Interviewer: Our starting design is a nanobody against a nucleotidyltransferase domain-containing protein from Cyanophyceae, possibly just one domain of it.

The target sequence is MLKNIKLPMVEIAQFCQRWNLTEFALFGSVLRDDFCSDSSDIDVMIQFHPDAYAAFKGLDYFGALDQMEAELKSLFARDVDIIVRSSIEKSPNYLRRREILSTAKVIYDSSGSSRSV

The starting nanobody is EVQLVESGGGLVRAGGSLRLSCAASLRILTDKKAVMGWFRQDPGKEREFVAAIRLRGYNTSYPDSVKGRFTISKDNARNAVYLQMNNLKPEDTAVYYCAVGRRLGSDTSRVDYWGQGTQVTVSS

Folding the sequences together gives this model.
């Protein structure tokens, strides 16, 4: 599917279910020719289900992101940087916001669902 | 070791805007997991969480009391974070403290470093 990495789709879906995510998308260099297979990080955009986000409210939000990045690092065998869709949508940096949102490739989407296979 | 220098406080009329700045040492910017943010404090009360941003990325967190009015942003080239405060109310009057840690939220025990504070006063 992607020329730069082989996607472990079953493991990604299990990850999304465990963390109650409604979306998992790739963006950045992993989608482009300047990706360095031995050194580049993978950029991931996620969205939490509203109930999952409420459960993390105020106690462990950034800690949850740290743990998610550690799990994805094990899965992809390289560093993974997560952004949350709602955070980038609120960013005042409109050029960066537009770039990410227009180029991201959704690979898991529980809201419209069965296409994850 | 880490030094946080706040600026941009002052006196403003209700409905107005201010932009706070906090410059940090280079050591903070090398920590992939660092979160910077703002707290505020009325005399005699505990510090209240206002906003935080992860420095590597765009992830932000706000309490409901400031959502839609306050925006945190960063400028890695200047080793700085900013708090844009719009539609200010007299209730926003407080000393605003810059803070750094790996987790910032209502639990201030997770703050590793505090700034000295900058006064924001909102008059009716």
């Amino acid at each position: 599917m992607l020329k730069n990495i082989k996607l472990p789709m079953v493991e990604i879906a299990q990850f999304c279910q465990r963390w109650n995510l409604t979306e998992f998308a790739l963006f950045g260099s992993v989608l482009r020719d300047d990706f360095c297979s031995d050194s580049s990080d993978i950029d991931v955009m996620i969205q939490f289900h509203p109930d999952a986000y409420a459960a993390f409210k105020g106690l462990d939000y950034f800690g949850a992101l740290d743990q998610m990045e550690a799990e994805l690092k094990s899965l992809f065998a390289r560093d993974v940087d997560i952004i949350v869709r709602s955070s980038i949508e609120k960013s005042p940096n409109y050029l960066r916001r537009r770039e990410i949102l227009s180029t991201a490739k959704v690979i898991y989407d529980s809201s419209g669902s069965s296409r994850s296979v | 070791e880490v030094q946080l220098v706040e600026s941009g406080g002052g006196l403003v009329r209700a409905g107005g805007s201010l932009r706070l700045s906090c410059a940090a040492s280079l050591r903070i910017l090398t920590d992939k997991k660092a979160v910077m943010g703002w707290f505020r404090q009325d005399p005699g009360k505990e510090r209240e969480f206002v906003a935080a941003i992860r420095l590597r990325g765009y992830n932000t967190s706000y309490p409901d009391s400031v959502k839609g009015r306050f925006t945190i942003s960063k400028d890695n080239a200047r080793n700085a974070v900013y708090l844009q405060m719009n539609n200010l109310k007299p209730e926003d009057t407080a000393v605003y403290y810059c803070a750094v840690g790996r987790r910032l939220g209502s639990d201030t025990s997770r703050v590793d470093y505090w700034g000295q504070g900058t006064q924001v006063t909102v008059s009716s």

How does it sit?

Designer: Every structure and outcome here is computed, and none is measured. Numbering runs sequentially along each chain, without an antibody scheme. The binder's Val35, Ala52 and Ser61 gather around the target's Phe62, while its Lys32, Lys33 and Arg54 form salt bridges with the target's Asp66, Glu69, Asp79 and Asp81. CDR2 supplies much of the contact, including hydrogen bonds from Asn59 to the target's backbone. This design is our initial reference.

Interviewer: Take Lys32Arg, in CDR1. The lysine pairs with the target's Asp79 and Asp81.

Designer: The mutant is predicted to bind about as well, so the reference stays. Arginine keeps Asp81 and trades Asp79 for Asp41, apparently an even exchange between two positive side chains.

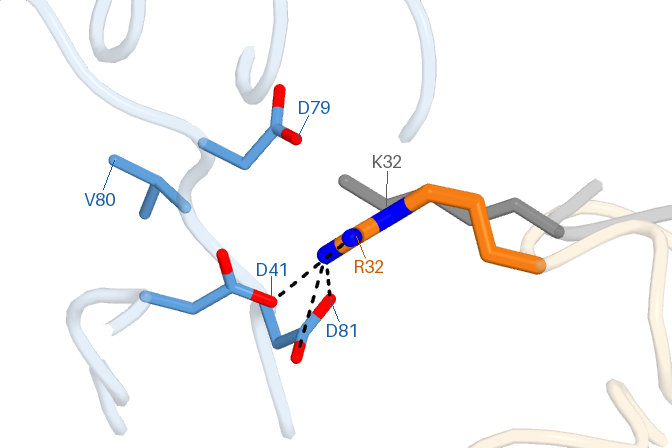
Lys32Arg near the target's Asp41, Asp79 and Asp81, with the old side chain gray, the new one orange and target residues blue. Here and below, any dashes link polar atoms that lie close in one sampled model; some don't hold up in repeat predictions, and the text doesn't count them.

Interviewer: What about Gly57Lys, in CDR2, where the glycine makes no steady contact?

Designer: It is predicted to bind worse and is dropped. The mutant has no reliable pose, so there are no contacts to explain why.

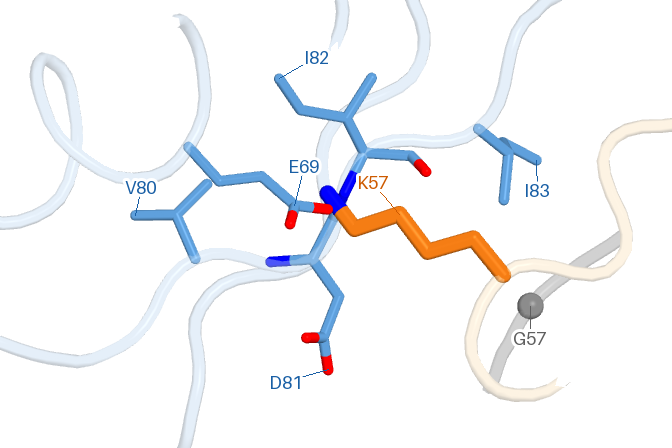
Gly57Lys laid onto the earlier design's pose, near the target's Glu69, Asp81 and Ile82.

Interviewer: Gly105Ser changes a CDR3 glycine that also lacks a steady contact.

Designer: This one is predicted to bind better and becomes the reference. The serine only grazes the target's Asp60, and the binder's Asn59 loses its packing on Ile83, so contacts hardly explain the gain. Serine is less flexible than glycine and may steady the loop.

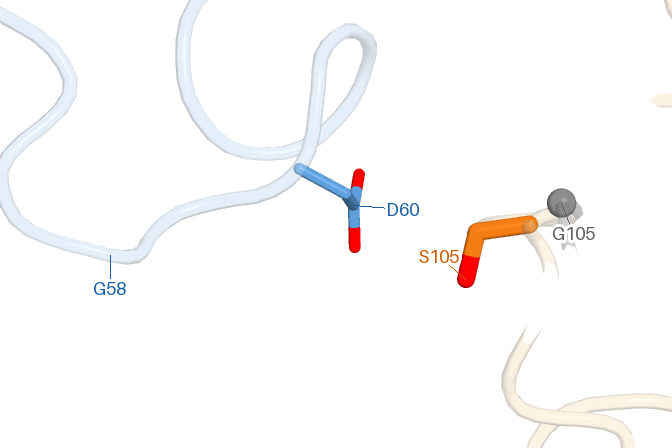
Gly105Ser beside the target's Gly58 and Asp60.

Interviewer: And Asn59Gln? That CDR2 asparagine rests on the target's Leu65 and hydrogen-bonds to the backbone of Ile82 and Val84.

Designer: Predicted binding is far worse, with no dependable pose, so we keep asparagine. Glutamine carries the same amide one carbon farther out, which may be too long for this site.

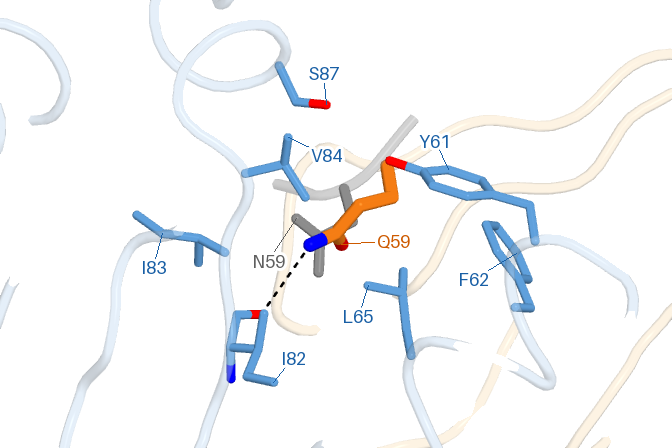
Asn59Gln among the target's Leu65, Ile82 and Val84.

Interviewer: Next door is Tyr58Phe. The tyrosine lies against the target's Ile83, Ile88, Ser91 and Arg96 and hydrogen-bonds to Asn93.

Designer: The prediction is essentially unchanged, and tyrosine stays. Phenylalanine gives up the hydrogen bond and Ile83 but keeps the other packing, suggesting that the ring matters more than the hydroxyl.

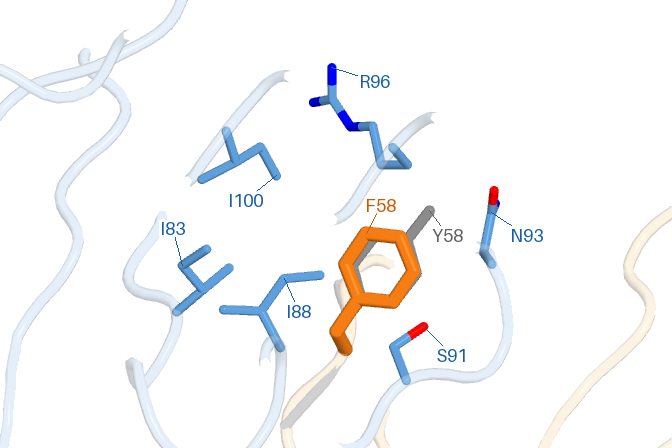
Tyr58Phe with the target's Ile88, Ser91, Asn93 and Arg96.

Interviewer: How does Ser61Thr fare? This CDR2 serine sits against the target's Tyr61 and Phe62.

Designer: The mutant is predicted to bind better and takes over as the reference. Threonine touches the same two rings, and its extra methyl probably fits them more snugly. The binder's Asn59 regains the target's Ile83, and its Thr60 adds a backbone hydrogen bond to Tyr61, although its Arg54 and Arg56 lose salt bridges to Glu69 and Asp81, respectively.

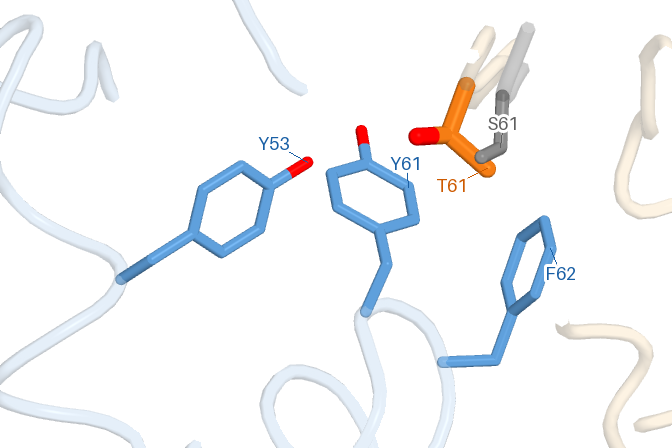
Ser61Thr beside the target's Tyr53, Tyr61 and Phe62.

Interviewer: Now Thr61Ser + Ser105Gly + Ser109Gly. Thr61 touches those two rings, Ser105 now rests on the target's Asp60, and Ser109 in CDR3 has no steady partner.

Designer: Together they are predicted to bind far worse, without a trustworthy pose, and none is kept. Undoing two earlier gains plausibly hurts, and another glycine may loosen CDR3, but we cannot separate their shares.

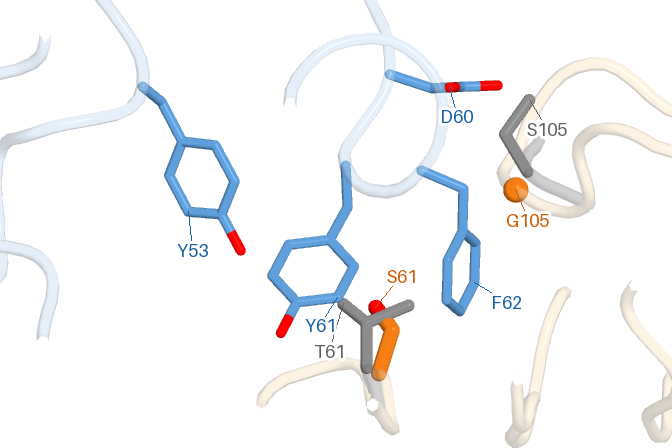
Thr61Ser + Ser105Gly near the target's Asp60, Tyr61 and Phe62.

Interviewer: Consider Gly57Lys + Gly101Phe + Ser106Glu, one edit in CDR2 and two in CDR3. None of the old residues holds a steady contact.

Designer: The combination is predicted to bind better, and all three enter the reference. The pose shifts. The binder's Lys57 bridges the target's Glu69 and Asp81 and hydrogen-bonds to the Ile82 backbone. Phe101 and Glu106 both settle against the target's Leu59, as does framework Phe49. The binder's Tyr58 leaves Ile88 and Arg96 and gains Pro92, while its Asn59 loses the bond to Ile82.

Charge pairing and covering a hydrophobic leucine could both help, but no single edit gets the credit. Gly57Lys alone was unfavorable in the starting design, so its effect may depend on the other changes.

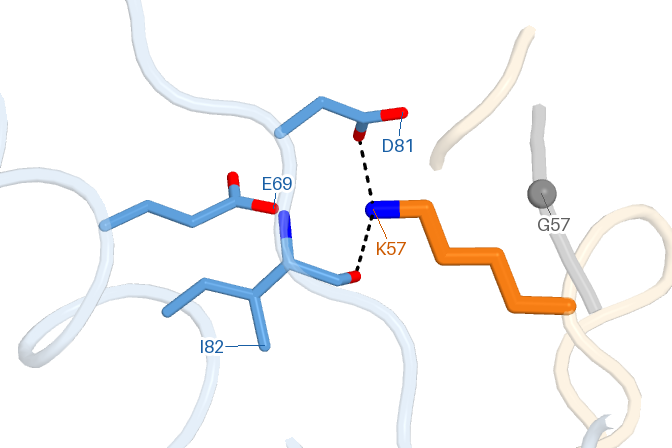
Gly57Lys with the target's Glu69, Asp81 and Ile82.

Interviewer: What does Lys32Arg do in this setting, where the lysine only brushes the target's Asp81?

Designer: Here it is predicted to bind worse, so lysine remains. Arginine again bridges Asp41 and Asp81, but the binder's Lys57 loses its backbone hydrogen bond, and framework Asp64 and Lys67 lose contact with the target's Lys57 and Phe56. The new salt bridges may pull the binder away from contacts that matter more in this pose.

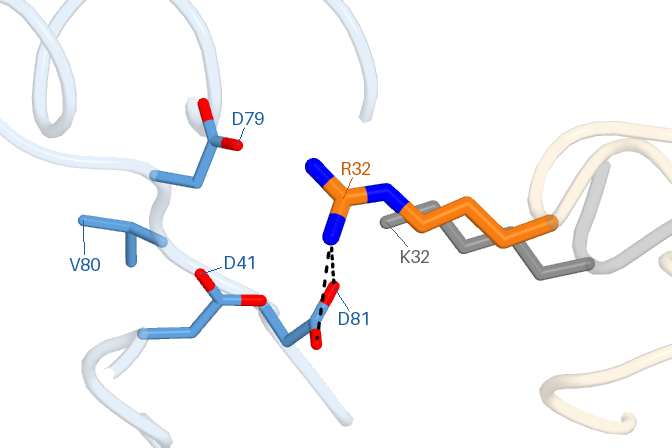
Lys32Arg near the target's Asp41 and Asp81.

Interviewer: Then Tyr58Asp, replacing a ring that now lies on the target's Ser91 and Pro92.

Designer: Binding is expected to be far worse, and the edit is discarded. Aspartate forms a salt bridge with the target's Arg96, which apparently cannot replace a broad ring against proline.

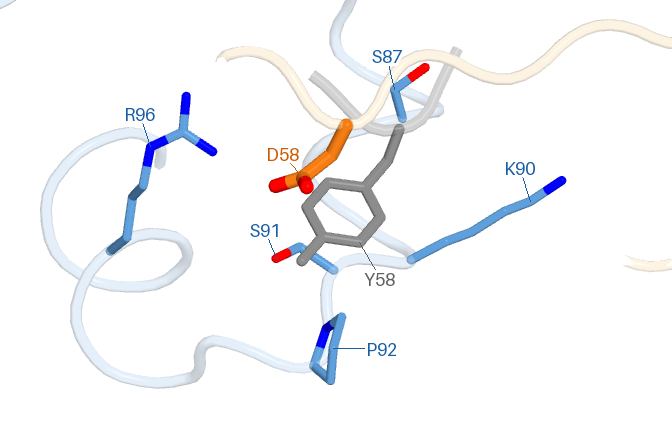
Tyr58Asp near the target's Ser91, Pro92 and Arg96.

Interviewer: And Tyr58Thr, starting from the same contacts with Ser91 and Pro92?

Designer: It too is predicted to bind far worse, so tyrosine stays. Threonine finds no steady partner. The binder also loses the links from its Lys57 to Asp81, Asn59 to Ser87 and Lys67 to Phe56. The ring may help position the surrounding loop.

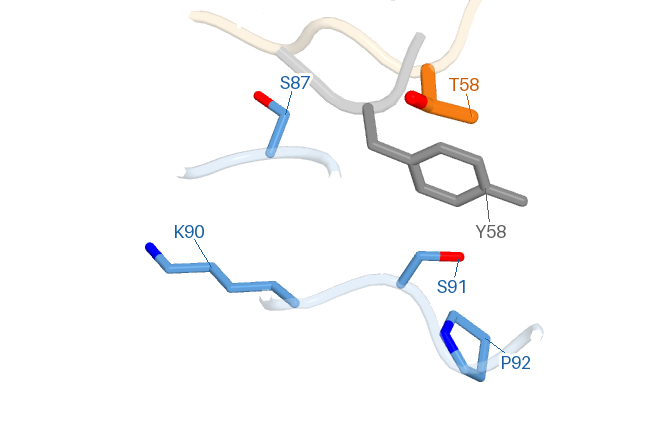
Tyr58Thr beside the target's Ser87, Ser91 and Pro92.

Interviewer: What of Lys57Arg + Tyr58Gly + Ser105Asp? The binder's Lys57 holds Glu69, Asp81 and the Ile82 backbone, Tyr58 covers Ser91 and Pro92, and Ser105 just reaches the target's Leu59.

Designer: This mutant is predicted to bind far worse and is set aside. Arginine keeps only Asp81, and the new glycine and aspartate make no steady contact. The binder's Arg54 picks up Glu69, but its Asn59, Asp64 and Lys67 all lose contacts. Removing the ring is a likely contributor, given the other edits at 58, though it is not isolated here.

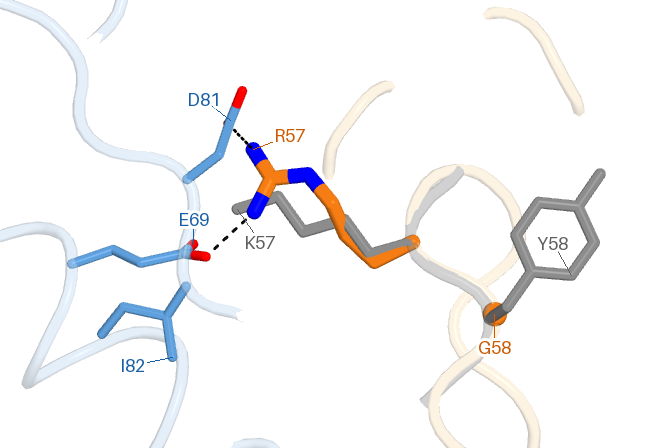
Lys57Arg + Tyr58Gly, with the old binder laid onto the new pose, near the target's Glu69, Asp81 and Ile82.

Interviewer: Take Asn59Arg + Thr60Glu + Leu104Phe. Asn59 touches the target's Phe62 and Leu65 and hydrogen-bonds to Ser87. Thr60 bonds through its backbone to the target's Tyr53, and Leu104 in CDR3 leans on Phe62.

Designer: The predicted binding is far worse, no convincing pose emerges, and the reference stands. All three side chains grow, so crowding is plausible. That would agree with Asn59Gln, but any of them could be responsible.

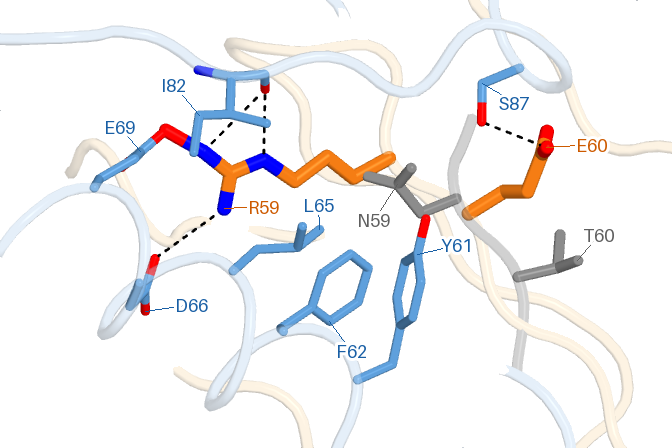
Asn59Arg + Thr60Glu near the target's Phe62, Leu65 and Ser87.

Interviewer: How about Ile53Val, in CDR2? The isoleucine scarcely touches the target's Phe62.

Designer: It is predicted to bind worse, so isoleucine is retained. Valine touches Phe62 just as lightly. The binder's Lys32 gains a salt bridge to Asp81, and its Asp64 loses packing on the target's Lys57. These contacts give no clear explanation, though the larger side chain may support the loop from within.

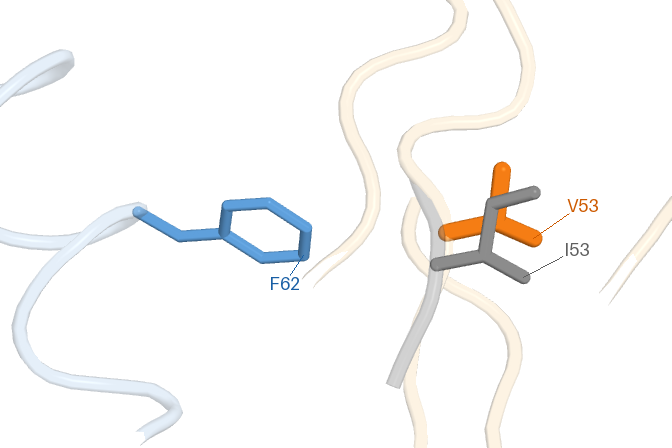
Ile53Val beside the target's Phe62.

Interviewer: Glu106Val changes a CDR3 glutamate that lies along the target's Leu59.

Designer: The mutant is predicted to bind worse and is not carried forward. Valine is more hydrophobic, yet makes no steady contact, perhaps because it is too short. The binder's Lys32 and Arg54 gain salt bridges, but its Lys57 loses the backbone bond, and its Asp64 and Lys67 lose contacts too.

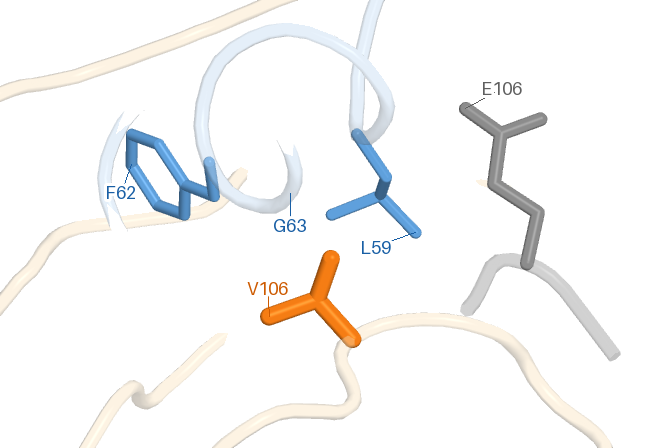
Glu106Val, with the old binder laid onto the new pose, near the target's Leu59, Phe62 and Gly63.

Interviewer: And Thr61Asp? The threonine now hydrogen-bonds to the backbone of the target's Gly58 and nestles against that residue, Leu59, Tyr61 and Phe62.

Designer: Predicted binding is worse, so threonine stays. The pose shifts, and aspartate keeps both rings and hydrogen-bonds to the target's Tyr53 but leaves Gly58 and Leu59. Despite some new polar contacts, the binder's Phe49 comes off Leu59 and its Tyr58 off Pro92. A charge probably suits this largely nonpolar spot less than threonine's methyl and hydroxyl do.

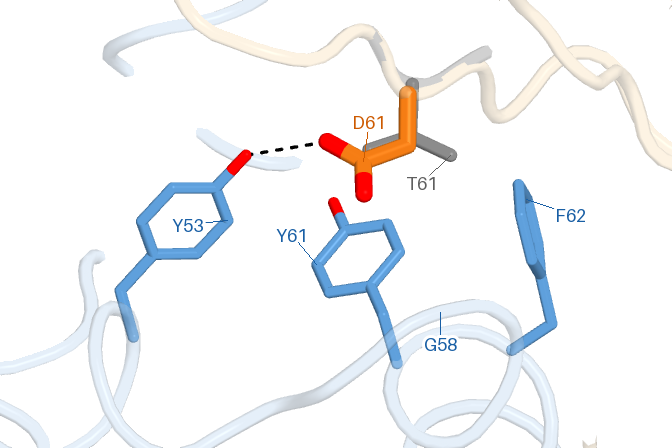
Thr61Asp, with the old binder laid onto the new pose, among the target's Tyr53, Gly58, Tyr61 and Phe62.

Interviewer: Which design comes out best overall?

Designer: The one carrying Gly57Lys + Ser61Thr + Gly101Phe + Gly105Ser + Ser106Glu. It is predicted to bind far better than the start, with moderate confidence in the modelled interface.

Its sequence is EVQLVESGGGLVRAGGSLRLSCAASLRILTDKKAVMGWFRQDPGKEREFVAAIRLRKYNTTYPDSVKGRFTISKDNARNAVYLQMNNLKPEDTAVYYCAVFRRLSEDTSRVDYWGQGTQVTVSS

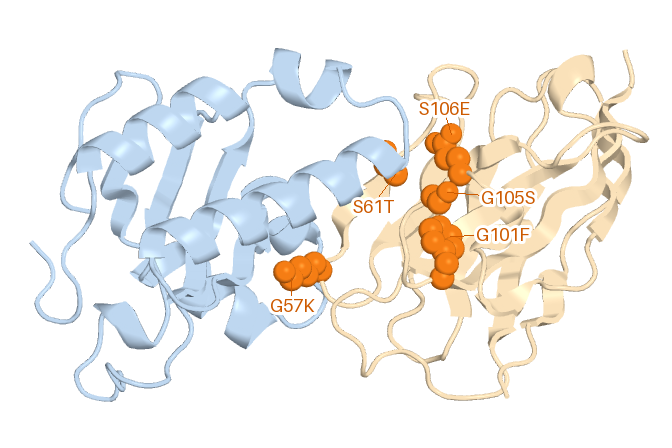
The whole final complex, with the target pale blue, the binder pale orange and side chains that differ from the start as orange spheres.

Interviewer: So what does this target want from a binder?

Designer: The predictions favor covering its Phe62 and Leu59. The binder's Val35, Ala52, Arg54 and Leu104 surround the first, its Phe49, Phe101 and Glu106 reach the second, and a small, neutral threonine at 61 touches both. In CDR2 they also favor an aromatic ring at 58, against the target's Ser91 and Pro92, a short amide at 59 and isoleucine at 53. Positive side chains meet the target's acidic patch, with Lys33 and Arg54 at Asp66, and Lys57, in the company of the CDR3 edits, at Glu69 and Asp81. Serine is preferred to glycine at binder position 105.

The predictions argue against removing the ring at 58, lengthening 59, putting an acid at 61 or swapping Glu106 for valine. Extra salt bridges alone are a poor guide, since several mutants gain them while losing packing or backbone hydrogen bonds, and are predicted to bind worse.